The target was a nucleotidyltransferase domain-containing protein from Clostridiaceae.

Target sequence: MNILGALHKKIEKIIEDEKVLSVLLIGSAAELEKEEEFNTLKDIDLFVITDEEYEFEREVMPIEDVLFDISYMSFNTFKNSIVEGIPFLINSLQSYKIIYNNINKELKELLDKIKIIYGNGPKKFQEDDIEYIRFKFYQDLEDIYSRKKDVVNTKFLMNSLFYNILNSYFKLAGYWVPKDKKLLKNIQKFDDILYNLSVGFIEEEDFNVKLKNLKVILDYVLKPYGGVNKFWKRKKFPLI

Starting minibinder sequence: MLEFLLEEVKEIYEKYGNAIVRIKELKKIGDKYRAFVTVHYKDENGNKLGLYILIITEKELEELLKVVS

Computed backbone of the complex, before any changes:
Amino acid sequence: MNILGALHKKIEKIIEDEKVLSVLLIGSAAELEKEEEFNTLKDIDLFVITDEEYEFEREVMPIEDVLFDISYMSFNTFKNSIVEGIPFLINSLQSYKIIYNNINKELKELLDKIKIIYGNGPKKFQEDDIEYIRFKFYQDLEDIYSRKKDVVNTKFLMNSLFYNILNSYFKLAGYWVPKDKKLLKNIQKFDDILYNLSVGFIEEEDFNVKLKNLKVILDYVLKPYGGVNKFWKRKKFPLI
Amino acid sequence: MLEFLLEEVKEIYEKYGNAIVRIKELKKIGDKYRAFVTVHYKDENGNKLGLYILIITEKELEELLKVVS
Repeated sequence: MNILGALHKKIEKIIEDEKVLSVLLIGSAAELEKEEEFNTLKDIDLFVITDEEYEFEREVMPIEDVLFDISYMSFNTFKNSIVEGIPFLINSLQSYKIIYNNINKELKELLDKIKIIYGNGPKKFQEDDIEYIRFKFYQDLEDIYSRKKDVVNTKFLMNSLFYNILNSYFKLAGYWVPKDKKLLKNIQKFDDILYNLSVGFIEEEDFNVKLKNLKVILDYVLKPYGGVNKFWKRKKFPLI
Repeated sequence: MLEFLLEEVKEIYEKYGNAIVRIKELKKIGDKYRAFVTVHYKDENGNKLGLYILIITEKELEELLKVVS
């Protein structure tokens, strides 16, 4: 079975459910310009809008050698997620093909709004958000220092903090956060110094040197925002 | 969905002067038809592909056939 034929059959089954309102092809498949190009895909991403009460469901199942990754979202959740600027929604729907639509012109209007929100950039961190990150990352780093003789836990905590620092680099600068697999490639495009520091941390085998490198990365990323915050006076704190 | 497809094809013709519309598969389901349709055209950036699945009446199928290449 060719992959375009498998896609067609899967969508036929999806739209047998009369509560399905729309089916969009998204991701890399949505950017294909010729039918034969579908035969090169390992994954097909679909976004399905439904007239259901549940908020969001996900299906990830193979058909032949192709993995179908399908997001199901109620129409109300879809509209609310646009208003809230939910990063998953905004980033996932930058490339799409509308394959099936039982929602009048409102669907296209909403998709156009998503493009505008993407172009404006993510919701900017406020001073409170920045102050929280400056404190939280300091606290995380100090926690690692207090546990550095626990090798397994230290490795976990260092990698976790490193990832969060790189993620926050984009958030602090007002950029959409790249997917994990593209994070370092995007760091390299924007900041050669941070990229080289990151590679140095990743390749370092000595725990004490690796921890020093992590501190350098943290200080580098936070320098434009006032550096770390060691203390927190009694005031509002994020409930996460 | 046919109305959405026909509007898109019309816009493509008005802006770029061409579109190749093909019915890749057509199946009768009760008193309606399910059609898998492809639309090929070129814009300023190169080749473009549209994919559509329609559930249409016989009368609507006649309208679709008027735009098929």

Nothing was measured experimentally; all structures and effects on binding were computational predictions.

The first candidate combined the binder swaps E7Q, L49G and L51Y and was predicted to weaken binding greatly. It could not be placed reliably on the target. In the starting binder's third strand, L49 had rested against target E33, K34 and E35, and L51 against target L4 and F38. Removing one leucine side chain and enlarging the other probably mattered more than changing the peripheral E7.

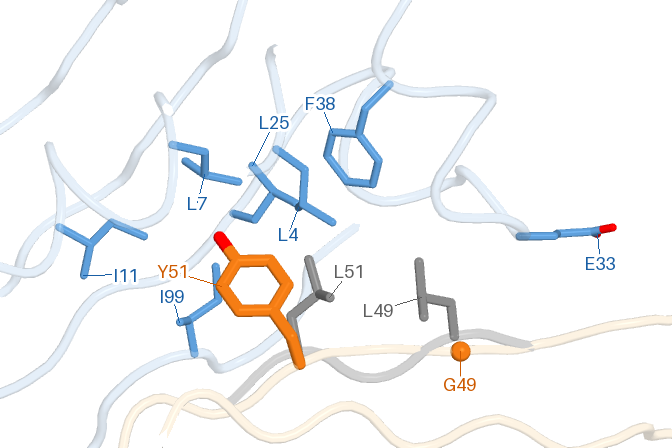
L51Y and L49G near target L4, E33 and F38, with old side chains gray, new ones orange and target residues blue. Only one of the repeated predictions is pictured each time, with dashes for its possible hydrogen bonds; the text goes by what most predictions agree on, which may be fewer bonds.

F4M, in the binder's first helix, was predicted to improve binding and became the parent for further swaps. Methionine touched target I98, as phenylalanine had, while binder K48 gained a salt bridge to target E33. The local contacts did not explain the gain.

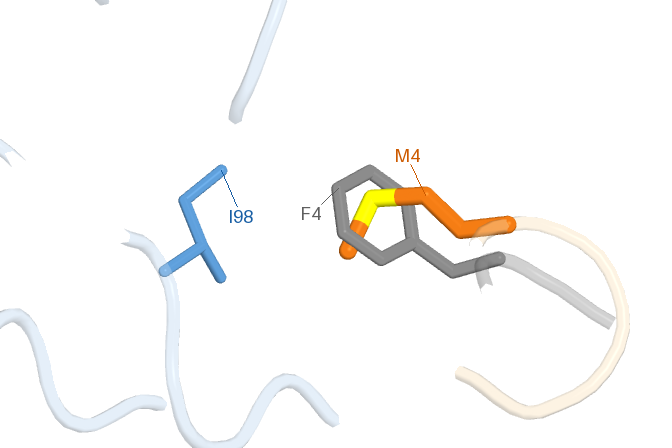
F4M beside target I98.

With K48E, predicted affinity fell. This third-strand residue traded its salt bridge with target E33 for contact with target K34, and binder H40 lost its hydrogen bond to target E35. A negative charge likely suited this mostly acidic stretch less well.

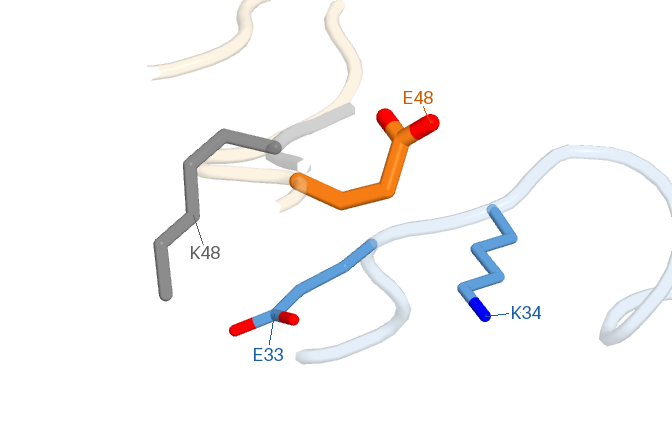
K48E with target E33 and K34.

K24V, E25G, N47R and L51E together came out far behind the parent in the prediction. No dependable complex emerged. The first-strand swaps removed side chains that had formed a salt bridge with target E35 and a hydrogen bond with target H8. L51E also put a charge where leucine had met hydrophobic target L4 and F38. Any of these could have contributed.

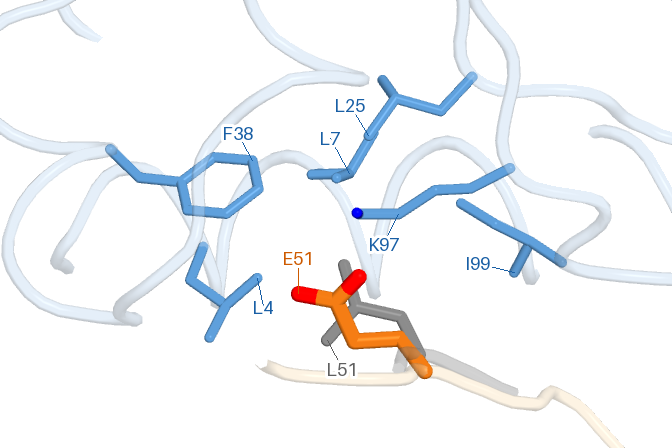
L51E among target L4, L7, F38 and I99.

The calculation disfavored a candidate carrying M1Q, R34K, H40R and N47H. At the binder's N-terminus, Q1 gained hydrogen bonds to the backbone of target I99 and N101. In its second strand, however, K34 lacked arginine's salt bridge to target E12, and R40 only grazed target E35, to which histidine had hydrogen-bonded. Binder M4 also left target I98. These losses may have outweighed the new bonds.

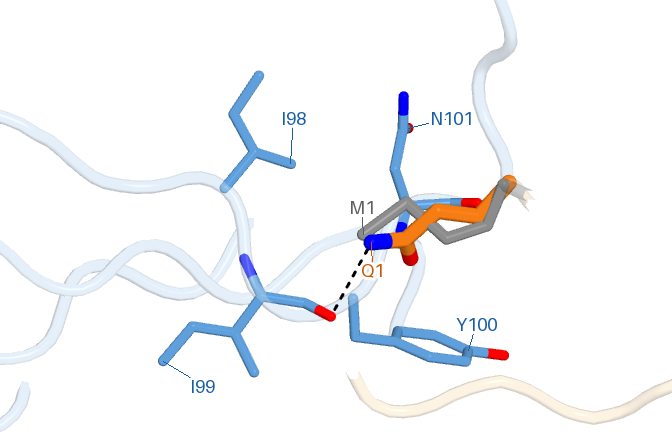
M1Q alongside target I98, I99, Y100 and N101.

Combining M1F, M4Y, R34H and L49R was predicted to impair binding severely. The binder's position became uncertain, so only the old contacts offered clues. M1 and M4 had lain along the target strand around I98, R34 had paired with target E12, and L49 had covered target E33 to E35. Disturbing these separate patches at once may have been too much.

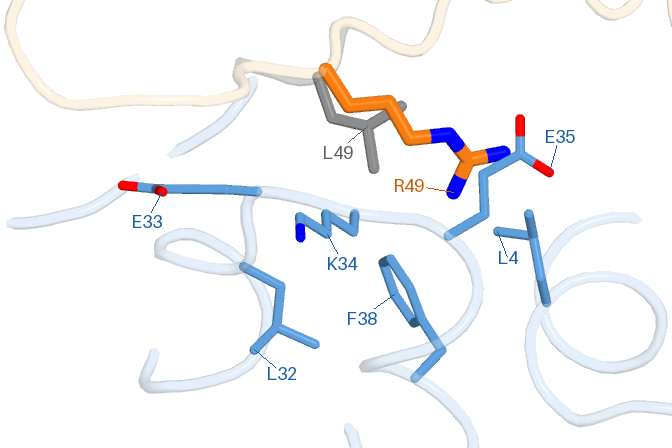
L49R near target E33, K34, E35 and F38.

L51P alone made predicted affinity fall sharply, leaving no trustworthy binding arrangement. Proline lacks a backbone NH and fits poorly within most strands. It plausibly both removed leucine's packing against target L4 and F38 and distorted the binder strand that paired with the target.

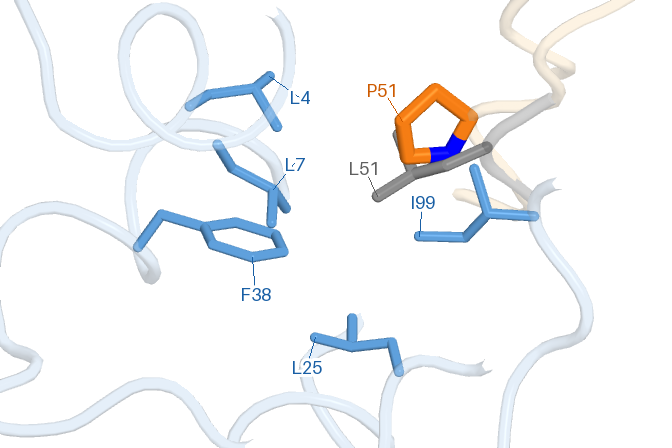
L51P facing target L4, L7 and F38.

The candidate with N47Y, Y52G and I55L, all in the third strand, came out behind in the prediction. Y47 still touched target K34, but L55 lost isoleucine's contact with target Y100, and the salt bridge from binder K48 to target E33 disappeared. Although Y52 had scarcely met the target, a flexible glycine there may have loosened the strand.

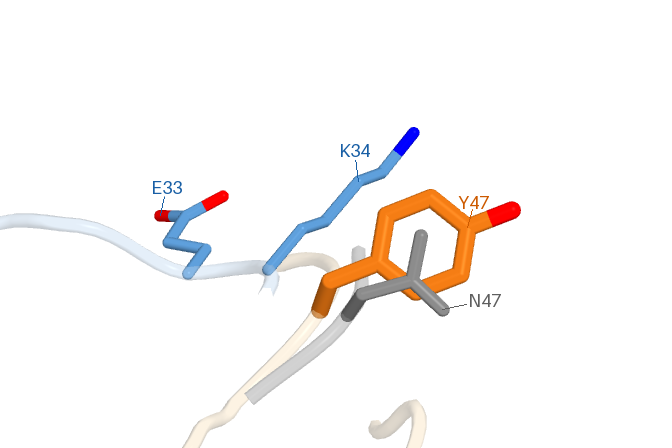
N47Y next to target E33 and K34.

K24R, F36W and L51M were together predicted to strengthen binding, and all were carried into the new parent. In the second strand, F36 had touched target L4 and H8; W36 spread across target H8, I11, E12 and I99 and hydrogen-bonded to E12. R24 preserved the salt bridge to target E35, while M51 kept target F38 but lost L4. Tryptophan's broader ring and NH donor offered a plausible explanation, though that swap was never tested alone.

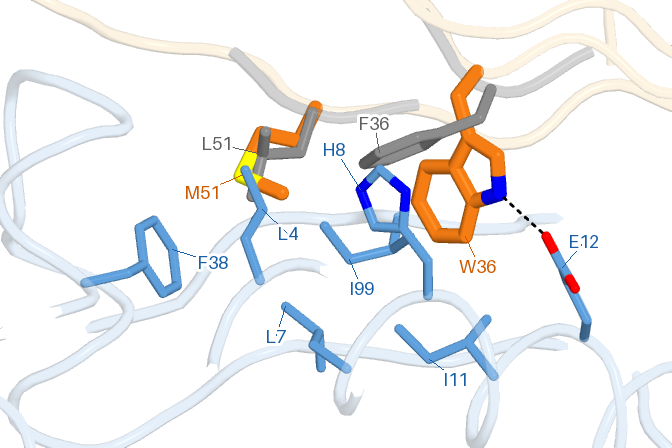
L51M and F36W with target H8, I11, E12, F38 and I99.

Predicted affinity rose with E3Q, M4F, V9I and V67I, and this candidate became the parent. M4 had by then shifted to target N104, whereas the restored F4 lay against target I98, N101 and K108. Binder E8 and E11, on the same helix, gained salt bridges to target K108. The other swapped residues made no lasting target contact but might have adjusted the binder's helices. Since methionine had earlier been favored at position 4, the preference there seemed to depend on the surrounding sequence.

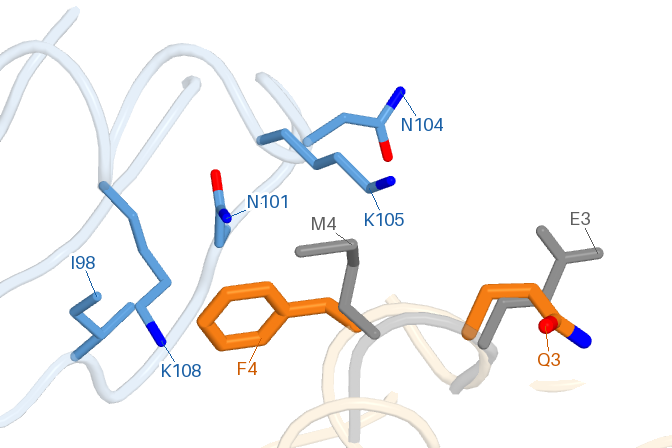
M4F and E3Q, with target I98, N101, N104 and K108.

I53E was strongly disfavored by the calculation. In the third strand, isoleucine had nestled against target E12, I15, I99 and Y100. Glutamate kept the backbone hydrogen bond to target I99 and added a hydrogen bond to target H8, but sat against hydrophobic target I11 and I15 and near acidic E12. Charge burial and repulsion probably cost far more than the new bond returned.

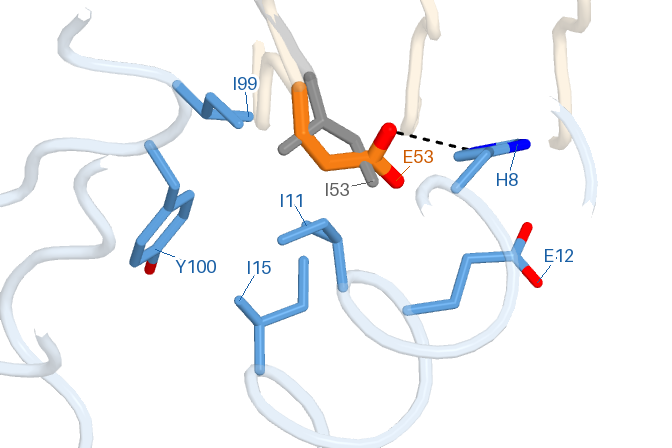
I53E among target H8, I11, E12, I15 and I99.

A candidate with F4W, R24H and E25Y was predicted to weaken binding. W4 touched target N104 and K105 instead of phenylalanine's partners, and binder E8 lost its salt bridge to target K108. The shorter, mostly neutral H24 hardly reached target E35, while Y25 touched target H8 without glutamate's hydrogen bond. The missing polar interactions may have accounted for the decline.

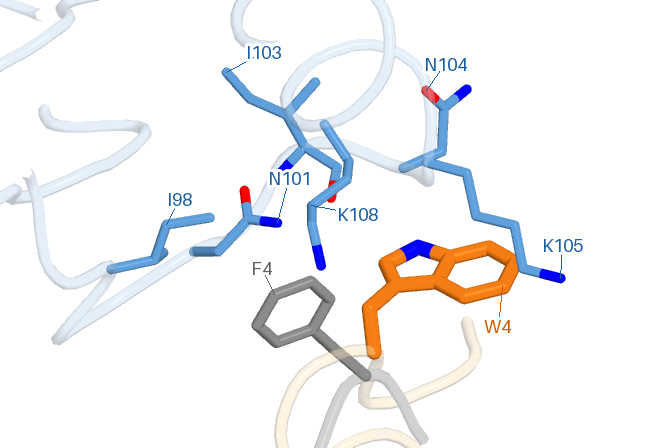
F4W near target I98, N101, N104, K105 and K108.

M1L, E7Q, E11F and E25M sent predicted affinity steeply down. L1 no longer held target Y100 and N101, F11 could not replace the salt bridge to target K108, and M25 met target H8 without a hydrogen bond. Binder F4 also slid to target N104 and K105. The added hydrophobic surface apparently did not compensate for these specific pairings.

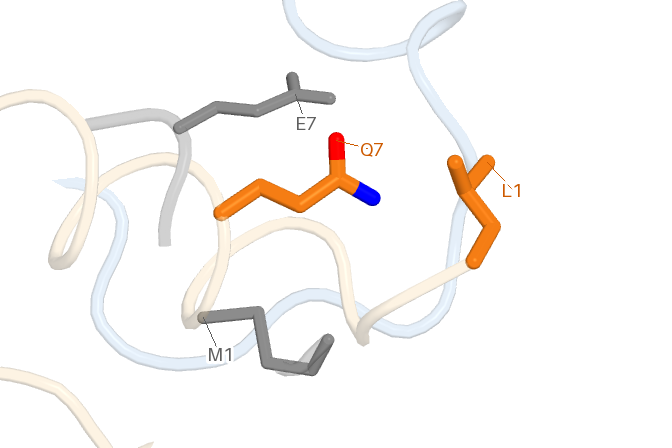
M1L and E7Q on the binder.

E8F, W36F, H40R and N47L jointly came out far behind in the prediction. No reliable placement was found. E8F removed an acid that had paired with target K108, and W36F removed the ring NH available to target E12. Earlier parents had accommodated F36, so that reversion alone seemed unlikely to explain the whole loss.

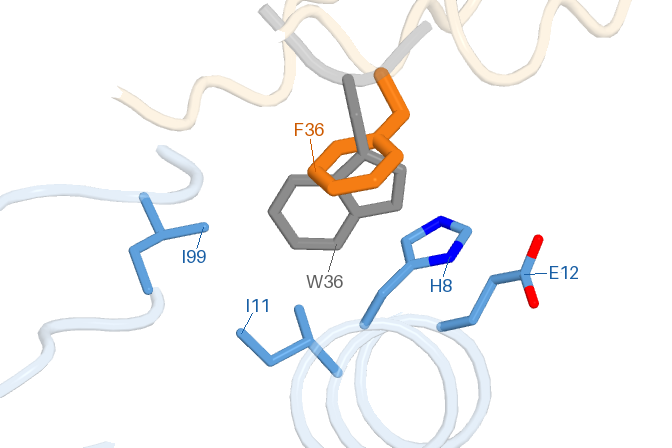
W36F beside target H8, I11, E12 and I99.

Together, E25H, N47R and L49Y were predicted to impair binding. H25 lost the hydrogen bond to target H8, and R47 brought a positive charge close to target K34, both plausible costs. Y49 kept the backbone hydrogen bond to target K97 and reached target F38, but binder F4 lost contact with target I98 and N101.

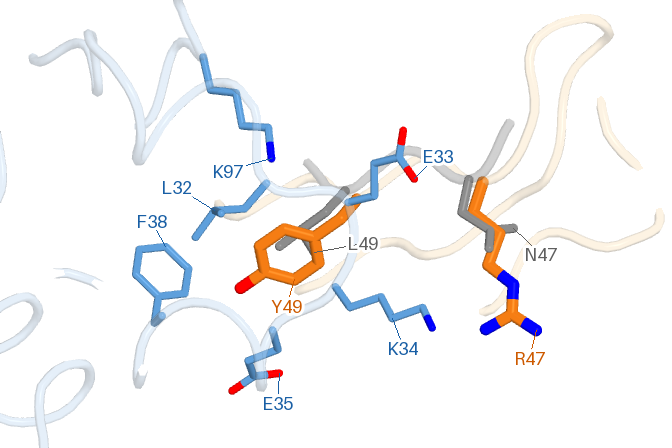
L49Y and N47R with target E33, K34, E35, F38 and K97.

The calculation heavily disfavored the combination of E8D, R24Y, E25K and K48F. D8 retained the salt bridge to target K108, but Y24 gave up target E35 for H8, which K25 only brushed. F48 packed broadly around target E33 to E35 and made a backbone hydrogen bond to E33, while binder L49 lost target E33 and K34. The new contacts thus appeared to come at the expense of existing ones.

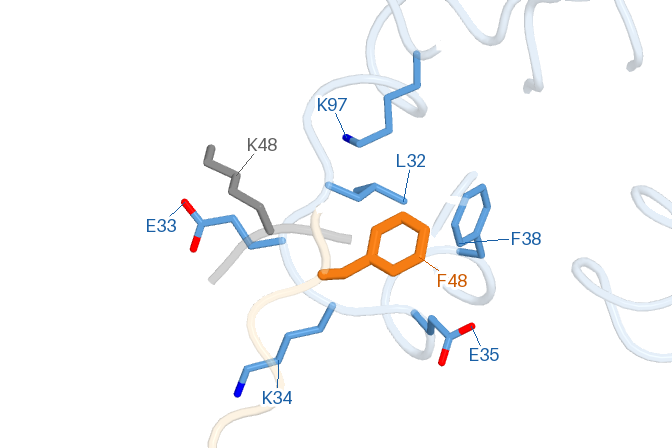
K48F against target E33, K34, E35, F38 and K97.

The best design overall was the parent formed by the E3Q, M4F, V9I and V67I candidate, which came out far ahead of the start in the prediction. Its net swaps were E3Q, V9I, K24R, F36W, L51M and V67I, position 4 having returned to phenylalanine.

Final sequence: MLQFLLEEIKEIYEKYGNAIVRIRELKKIGDKYRAWVTVHYKDENGNKLGMYILIITEKELEELLKIVS

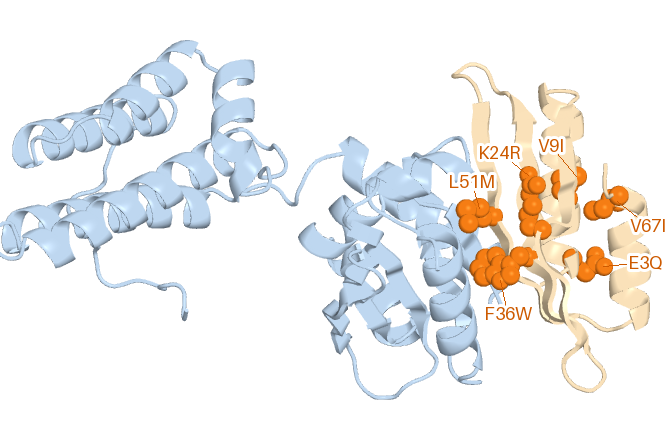
The final complex, with the target pale blue, the binder pale orange and side chains that differ from the start as orange spheres.

The predictions favored a binder strand hydrogen-bonded through its backbone to target K97 and I99 and bearing hydrophobic side chains: leucine at 49, leucine or methionine at 51 against target F38, and isoleucine at 53 and 55 near target I15. Beside it, the best design placed tryptophan at 36 against the target helix carrying H8 and E12, while binder M1 and F4 covered target I98, Y100 and N101.

Around this core, the favored designs paired basic residues at 24 and 34 with target E35 and E12, acidic residues at 8 and 11 with target K108, and a hydrogen-bonding glutamate at 25 with target H8. Most of these preferences were inferred from combined swaps. The clearest things to avoid, each isolated by a single swap, were proline at 51, glutamate in the hydrophobic site at 53 and, less severely, glutamate at 48 near target E33.